# Refining a minibinder against a glycolipid-binding domain

The surface this binder covers belongs to a glycolipid-binding domain-containing protein from Paenibacillaceae. It spans several strands, their connecting loops and a short helix, and mixes aromatic side chains with small polar and acidic ones.

Target: MLPADMVWRPSTGIGYEHVKVREENNQILIDSIVIGSQNTNDIFRVKYDIVLDKSWVTRAVAIRYLGEDQVLRLSSDGNGIWKDEQGQVIPELSGCVDIDLSCTSFTNTLPINRLSYEPLQQQEIQVVYISAADLSYKQVEQNYTLLESGKESSVFRYQSGNFTENITVDSNGIVVLYPNLFYREMGPDAR

Starting binder, 65 residues: MQEILERARAFLRESKESGDESPEEALERAEDLYDEYVEENPNMGYKMADQLLFFLFQIFNQYFS

Predicted complex (target, then binder):
Amino acid sequence: MLPADMVWRPSTGIGYEHVKVREENNQILIDSIVIGSQNTNDIFRVKYDIVLDKSWVTRAVAIRYLGEDQVLRLSSDGNGIWKDEQGQVIPELSGCVDIDLSCTSFTNTLPINRLSYEPLQQQEIQVVYISAADLSYKQVEQNYTLLESGKESSVFRYQSGNFTENITVDSNGIVVLYPNLFYREMGPDAR
Amino acid sequence: MQEILERARAFLRESKESGDESPEEALERAEDLYDEYVEENPNMGYKMADQLLFFLFQIFNQYFS
């Protein structure tokens, strides 16, 4: 059972992310507002929406700065074909299934819940990496390895380029701790 | 990260007040600072680097928008 509301905080600075989850029409709908600042004069406000199918495959994403007209919208057939808002295929994204948004750790959940992992099995994936800094996107190779699996939490090794980090997820596969970057402050009620 | 953001704020403010640089030249210096920092921190992940870049752009726009 997916939690309806979750909150993350950045490990440094001031910030807040609220993710709302809804399940409608055999889809998982993710709606989030991200507010962040490294000082009192520079505050970003980002909204993103994600449409997933019931297998956690990304079908659409929209991301925007609140109070601005610009929106990045991408859609996918779920089999590696991505299109822009005008319906044009984006060839450089061919083969990507998941997205990864720079402003959140929630999207690290996507490949964790979509794929099955044997203990210590590394899964290499291609993701649509979307920068909240300028709403640009590119294909990025990432690796996820299940390191520990417990009843209430699991640990995955995340790797991209020279970066590696151990991400903790809850029993629903949703990120609880991305060390030194984000942590979940409010999550599912165990009831 | 706060130290490098304060360096950027200082030189962008000075650039705006002096008028000795075009906005394009000031932006290039901010981007050079970003590149230098990323090069000096090779194990920094994409999300941390993106946060730095985002705040550098916000500071630049504060003075040159």
């Amino acid at each position: 059972m997916l939690p309806a509301d979750m909150v993350w905080r950045p490990s440094t600075g001031i910030g807040y992310e609220h993710v709302k989850v809804r399940e409608e029409n055999n889809q998982i709908l993710i709606d989030s507002i991200v507010i962040g600042s490294q000082n009192t004069n520079d505050i970003f406000r980002v909204k993103y929406d994600i449409v997933l199918d019931k297998s956690w495959v990304t079908r659409a994403v929209a991301i925007r700065y609140l109070g601005e007209d610009q929106v990045l919208r991408l859609s996918s057939d779920g089999n590696g074909i991505w299109k822009d808002e005008q319906g044009q295929v984006i060839p450089e994204l061919s083969g990507c299934v998941d997205i990864d948004l720079s402003c959140t750790s929630f999207t690290n959940t996507l490949p964790i819940n979509r794929l099955s992992y044997e203990p210590l099995q590394q899964q290499e994936i291609q993701v649509v990496y979307i920068s909240a800094a300028d709403l640009s996107y590119k294909q990025v190779e990432q690796n996820y390895t299940l390191l520990e699996s417990g009843k209430e939490s699991s640990v995955f090794r995340y790797q991209s380029g020279n970066f590696t980090e151990n991400i903790t997820v809850d029993s629903n596969g949703i990120v609880v701790l991305y060390p030194n970057l984000f942590y979940r402050e409010m999550g599912p009620d165990a009831r | 990260m706060q130290e490098i953001l304060e360096r950027a704020r200082a030189f962008l403010r000075e650039s705006k007040e002096s008028g000795d640089e075009s906005p394009e030249e000031a932006l290039e210096r901010a981007e050079d600072l970003y590149d230098e920092y990323v090069e000096e921190n090779p194990n920094m992940g994409y999300k941390m680097a993106d946060q730095l870049l985002f705040f550098l752009f916000q500071i630049f726009n504060q003075y040159f928008s």

Every structure and every shift in binding described here comes from computation, not experiment. Each round alters the best design so far, called the parent.

## Round 1: M44L + F55H + I59H

Predicted affinity after M44L + F55H + I59H stands below the parent's. The changes replace a loop methionine and make two hydrophobic positions in helix 3 more polar. Neither design docks convincingly, so contacts cannot explain the drop. The starting design stays.

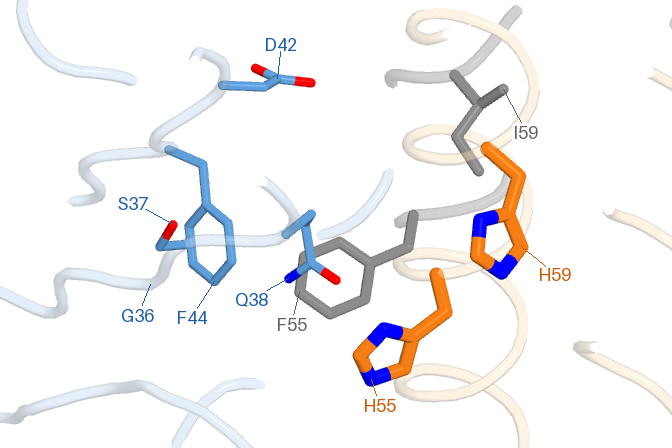
F55H and I59H with target G36, S37, Q38, D42 and F44; in close-ups, old side chains are gray, new ones orange and target residues blue. The close-ups each come from a single predicted structure, whose polar contacts are dashed; some don't hold up in repeat predictions, and the text doesn't count them.

## Round 2: K47Q

K47Q leaves the binder's modelled hold on the target looser. It removes a positive charge from helix 3, but without a reliable pose that charge has no identifiable partner. The change is dropped.

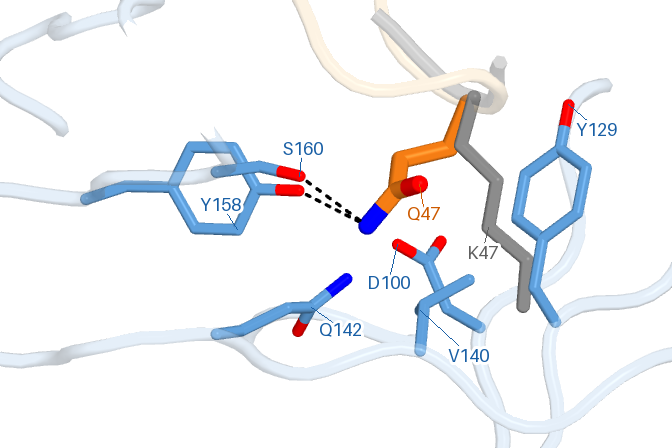
K47Q, with the old binder laid onto the new pose, near target D100, Y129, V140, Q142, Y158 and S160.

## Round 3: D50T

For D50T, the computed call is worse. A helix 3 acid becomes a neutral, branched threonine. Placement on the target remains uncertain, leaving the cause unknown, and D50 stays.

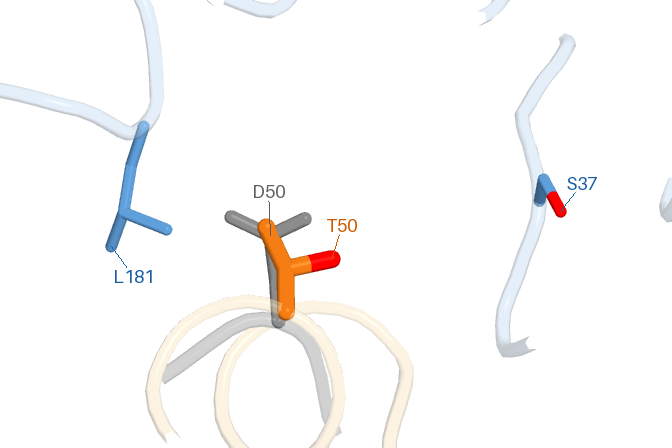
D50T, with the old binder laid onto the new pose, near target S37 and L181.

## Round 4: I59R

Against the parent, I59R ranks lower for predicted binding. A long, charged side chain replaces a compact hydrophobic one, again with no trustworthy pose to interpret. I59 is retained.

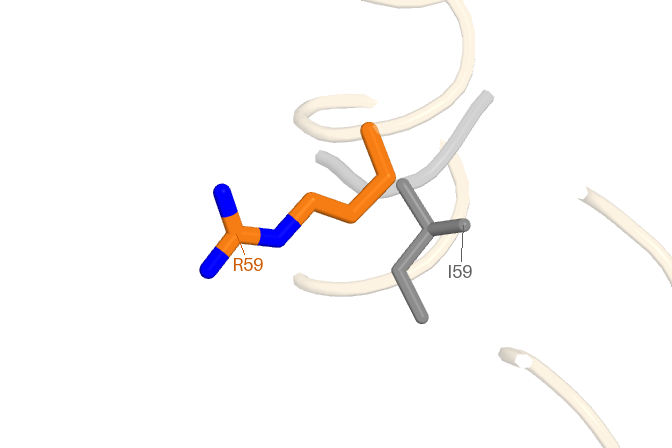
I59R, with the old binder laid onto the new pose and no target residue close enough to draw.

## Round 5: F54M

F54M seems, in the model, to favor complex formation strongly. A well-defined pose emerges, with M54 on helix 3 nestled against target F44, C103, A132 and A133. Flexible methionine plausibly adapts to this largely nonpolar patch better than a rigid ring does. This variant becomes the parent.

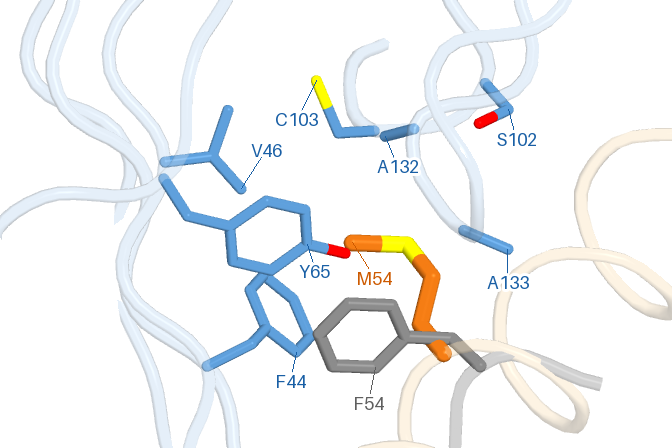
F54M with target F44, V46, Y65, S102, C103, A132 and A133.

## Round 6: K47R

Predicted affinity after K47R falls far below the parent's. The binder's K47 forms a salt bridge with target D100, hydrogen-bonds to N108 and the backbone of L101 and T104, and lies along S102, Y178 and L181. With arginine, the pose becomes unreliable.

Charge alone is apparently insufficient: the site may fit lysine's compact ammonium tip but not a broad guanidinium group. Round 2's glutamine could not supply the salt bridge either. K47 stays.

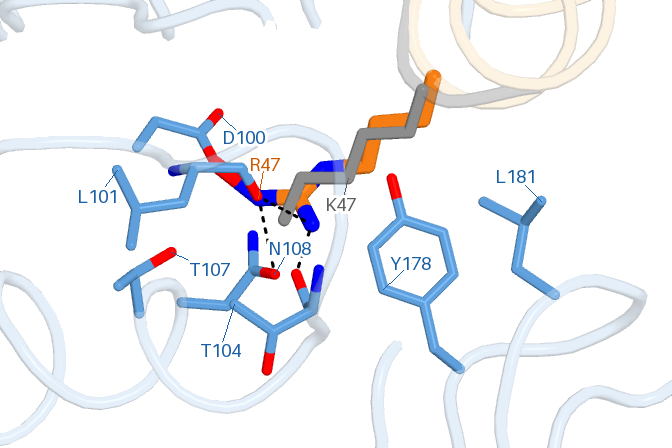
K47R with target D100, L101, T104, T107, N108, Y178 and L181.

## Round 7: F55H

F55H tightens the binder's predicted hold. The phenylalanine rests against target G36, S37, Q38, D42 and F44. Histidine keeps all but G36 and adds a hydrogen bond to D42, suggesting that a polar ring suits this mostly polar edge.

The change is kept. It was also part of round 1's unsuccessful trio, on a different parent, which shows why a combined result cannot judge each member.

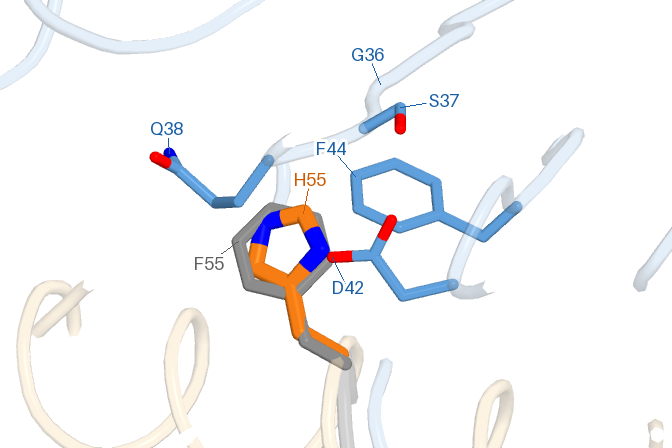
F55H with target G36, S37, Q38, D42 and F44.

## Round 8: M54A

For M54A, the computed call is much worse. Alanine reaches only target A133, giving up F44, C103 and A132. The binder's K47 gains a backbone hydrogen bond to target Y129, but helix 1 loses contacts with target Q38 and T40. A methyl group probably leaves the patch underfilled, so M54 stays.

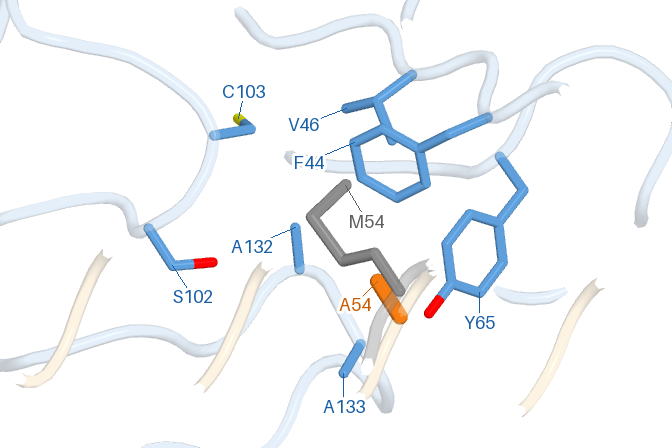
M54A with target F44, V46, Y65, S102, C103, A132 and A133.

## Round 9: L53I + M54V + H55R

Benchmarked against the parent, L53I + M54V + H55R ranks far lower for predicted binding. No dependable pose remains to preserve L53's contact with target A133, M54's packing or H55's bond to target D42. Isoleucine and valine branch near the backbone, which helices tolerate less well, and arginine replaces a compact ring. Any of these could contribute, and all are dropped.

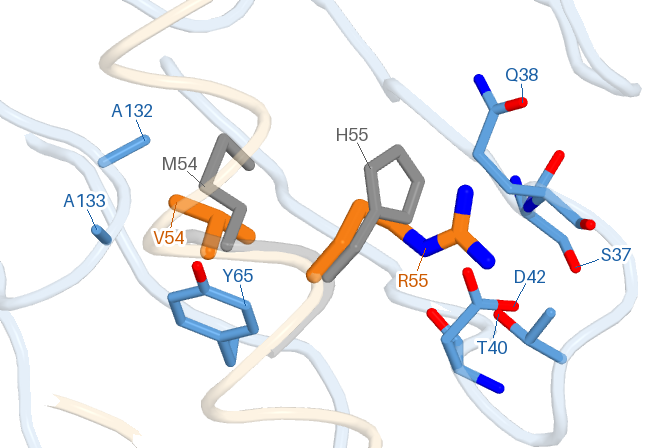
M54V and H55R, with the variant laid onto the earlier pose, near target S37, Q38, T40, D42, Y65, A132 and A133.

## Round 10: D50G + Q51M + Q62M

D50G + Q51M + Q62M seems, by prediction, to disfavor complex formation strongly. In the parent, D50 hydrogen-bonds to target S102, Y129 and S131, Q51 bonds to the backbone of S102, and Q62 touches N41. The variant has no clear placement. Losing polar side chains is a plausible cause, though glycine may also weaken the helix. The parent stands.

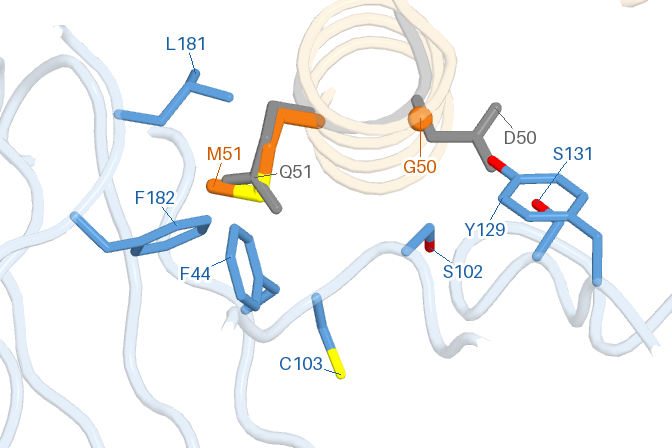
D50G and Q51M with target F44, S102, C103, Y129, S131, L181 and F182.

## Round 11: Q58R + I59L + S65G

Predicted affinity after Q58R + I59L + S65G is about level with the parent's. R58 keeps glutamine's contacts with target D42, I43 and F44, adding Y65 and a salt bridge to E68. L59 touches target N41 instead of T40 and D42, while the binder's terminal residue makes no lasting contact in either form. An added salt bridge thus need not bring a net gain. The set is not adopted.

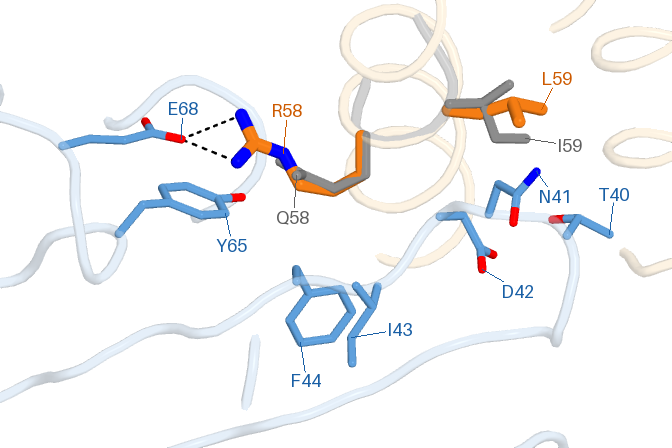
Q58R and I59L with target T40, N41, D42, I43, F44, Y65 and E68.

## Round 12: R9H

R9H leaves the modelled hold essentially as it was. Both side chains, on helix 1, touch target T40, and the hydrogen bond moves from the target backbone at N39 to that at T40. Elsewhere, binder H55 gains a bond to the backbone of target D42, while binder D50 and I59 lose some packing. These shifts may cancel, and R9 stays.

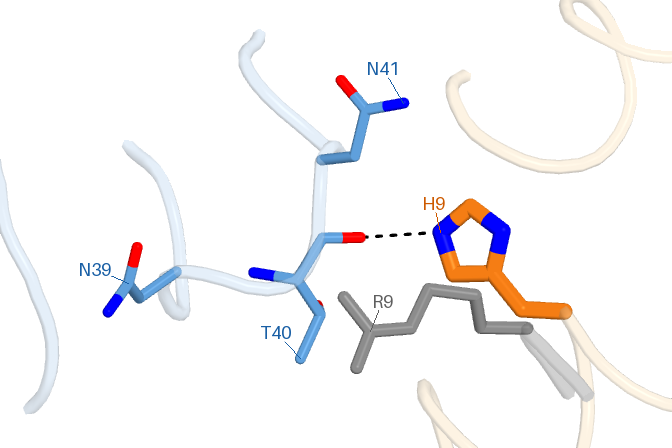
R9H with target N39, T40 and N41.

## Round 13: I59E

For I59E, the computed call is much worse. Isoleucine lies against target T40 and D42, whereas the glutamate variant lacks a credible pose. Repulsion from D42 may contribute, but arginine also fared poorly here in round 4, so losing a nonpolar side chain could be the common problem. I59 remains.

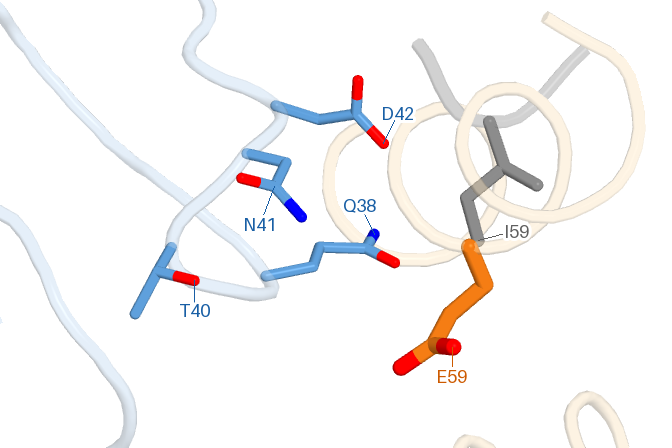
I59E with target Q38, T40, N41 and D42.

## Round 14: Y46L + M48I + M54F

Against the parent, Y46L + M48I + M54F ranks far lower for predicted binding. On helix 3, L46 keeps target Y129 and V140 but loses K138, and I48 still meets L181. F54 touches target F44 and A133 but misses C103 and A132. Binder K47 gains contact with target Y129, while D50 loses its bond there and helix 1 loses contacts.

Round 5 makes phenylalanine the leading suspect, although the other changes may contribute. None is kept.

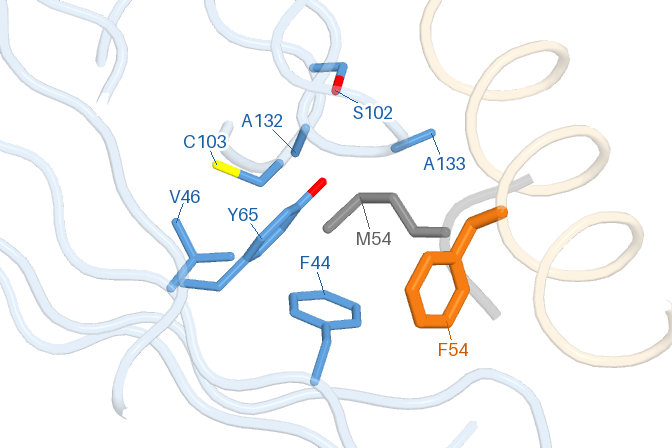
M54F with target F44, V46, Y65, S102, C103, A132 and A133.

## Round 15: Y46M + N61K + Q62S

Y46M + N61K + Q62S seems, in the model, to favor complex formation. M46 retains the backbone hydrogen bond to target Y129 and the packing against Y129 and V140, while releasing K138. Late in helix 3, K61 forms a salt bridge with target E68 where asparagine had no stable partner. S62 hydrogen-bonds to target N41, which glutamine merely touched.

Helix 1 trades contacts too: Q2, L5 and E6 lose interactions with the target's Q38 backbone and T40, while R9 gains a hydrogen bond to N41 and a salt bridge with D42. The new polar pairings may explain the gain, but no single change can claim it. All three enter the parent.

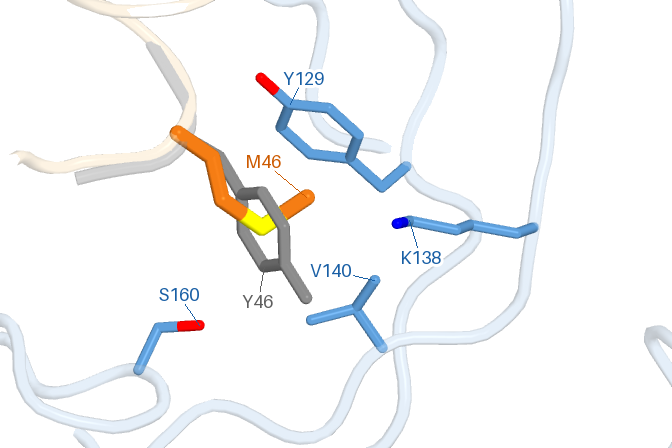
Y46M with target Y129, K138, V140 and S160.

## Round 16: I59H

Predicted affinity after I59H stands far below the parent's. Histidine still touches target N41 and D42 but loses the backbone-to-backbone hydrogen bond with N41. Binder R9 loses its bonds to N41 and D42, and S62 its bond to N41, although D50 gains packing against target Y129. Isoleucine's shape may help seat this target loop for its neighbors. The change is rejected.

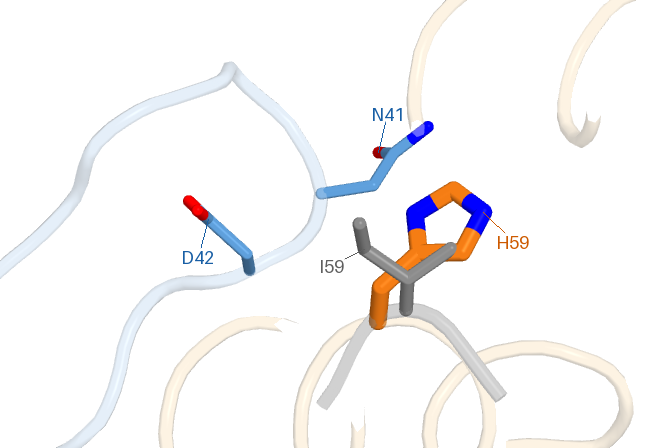
I59H with target N41 and D42.

## What this target favors

The best design comes from round 15. It carries Y46M + F54M + F55H + N61K + Q62S, has a confidently modelled interface and is predicted to bind far better than the start.

Final binder: MQEILERARAFLRESKESGDESPEEALERAEDLYDEYVEENPNMGMKMADQLLMHLFQIFKSYFS

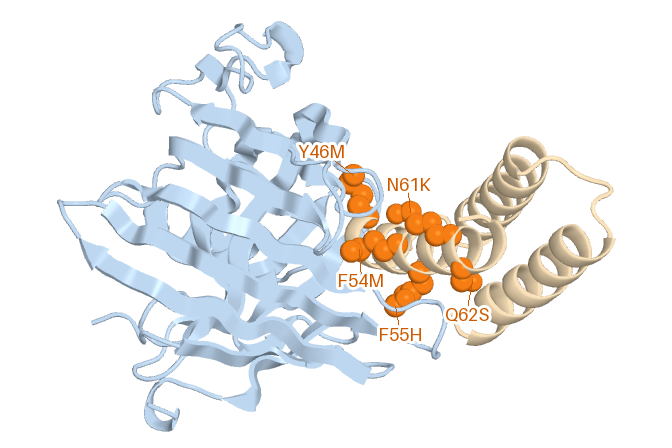
The final complex, with the target pale blue, the binder pale orange and side chains that differ from the start as orange spheres.

The predictions favor an interface carried by binder helix 3, with helix 1 supporting it along target Q38 to D42. They most clearly prefer lysine at 47, facing target D100, and methionine at 54, against target F44, C103, A132 and A133. Histidine at 55 and isoleucine at 59 suit the loop around target D42.

With less direct evidence, they favor hydrogen-bonding D50 and Q51 beside target S102, and M46, K61 and S62 as a set facing target Y129, E68 and N41, respectively. They disfavor arginine or glutamine at 47, alanine or phenylalanine at 54, threonine at 50, and charged residues or histidine at 59.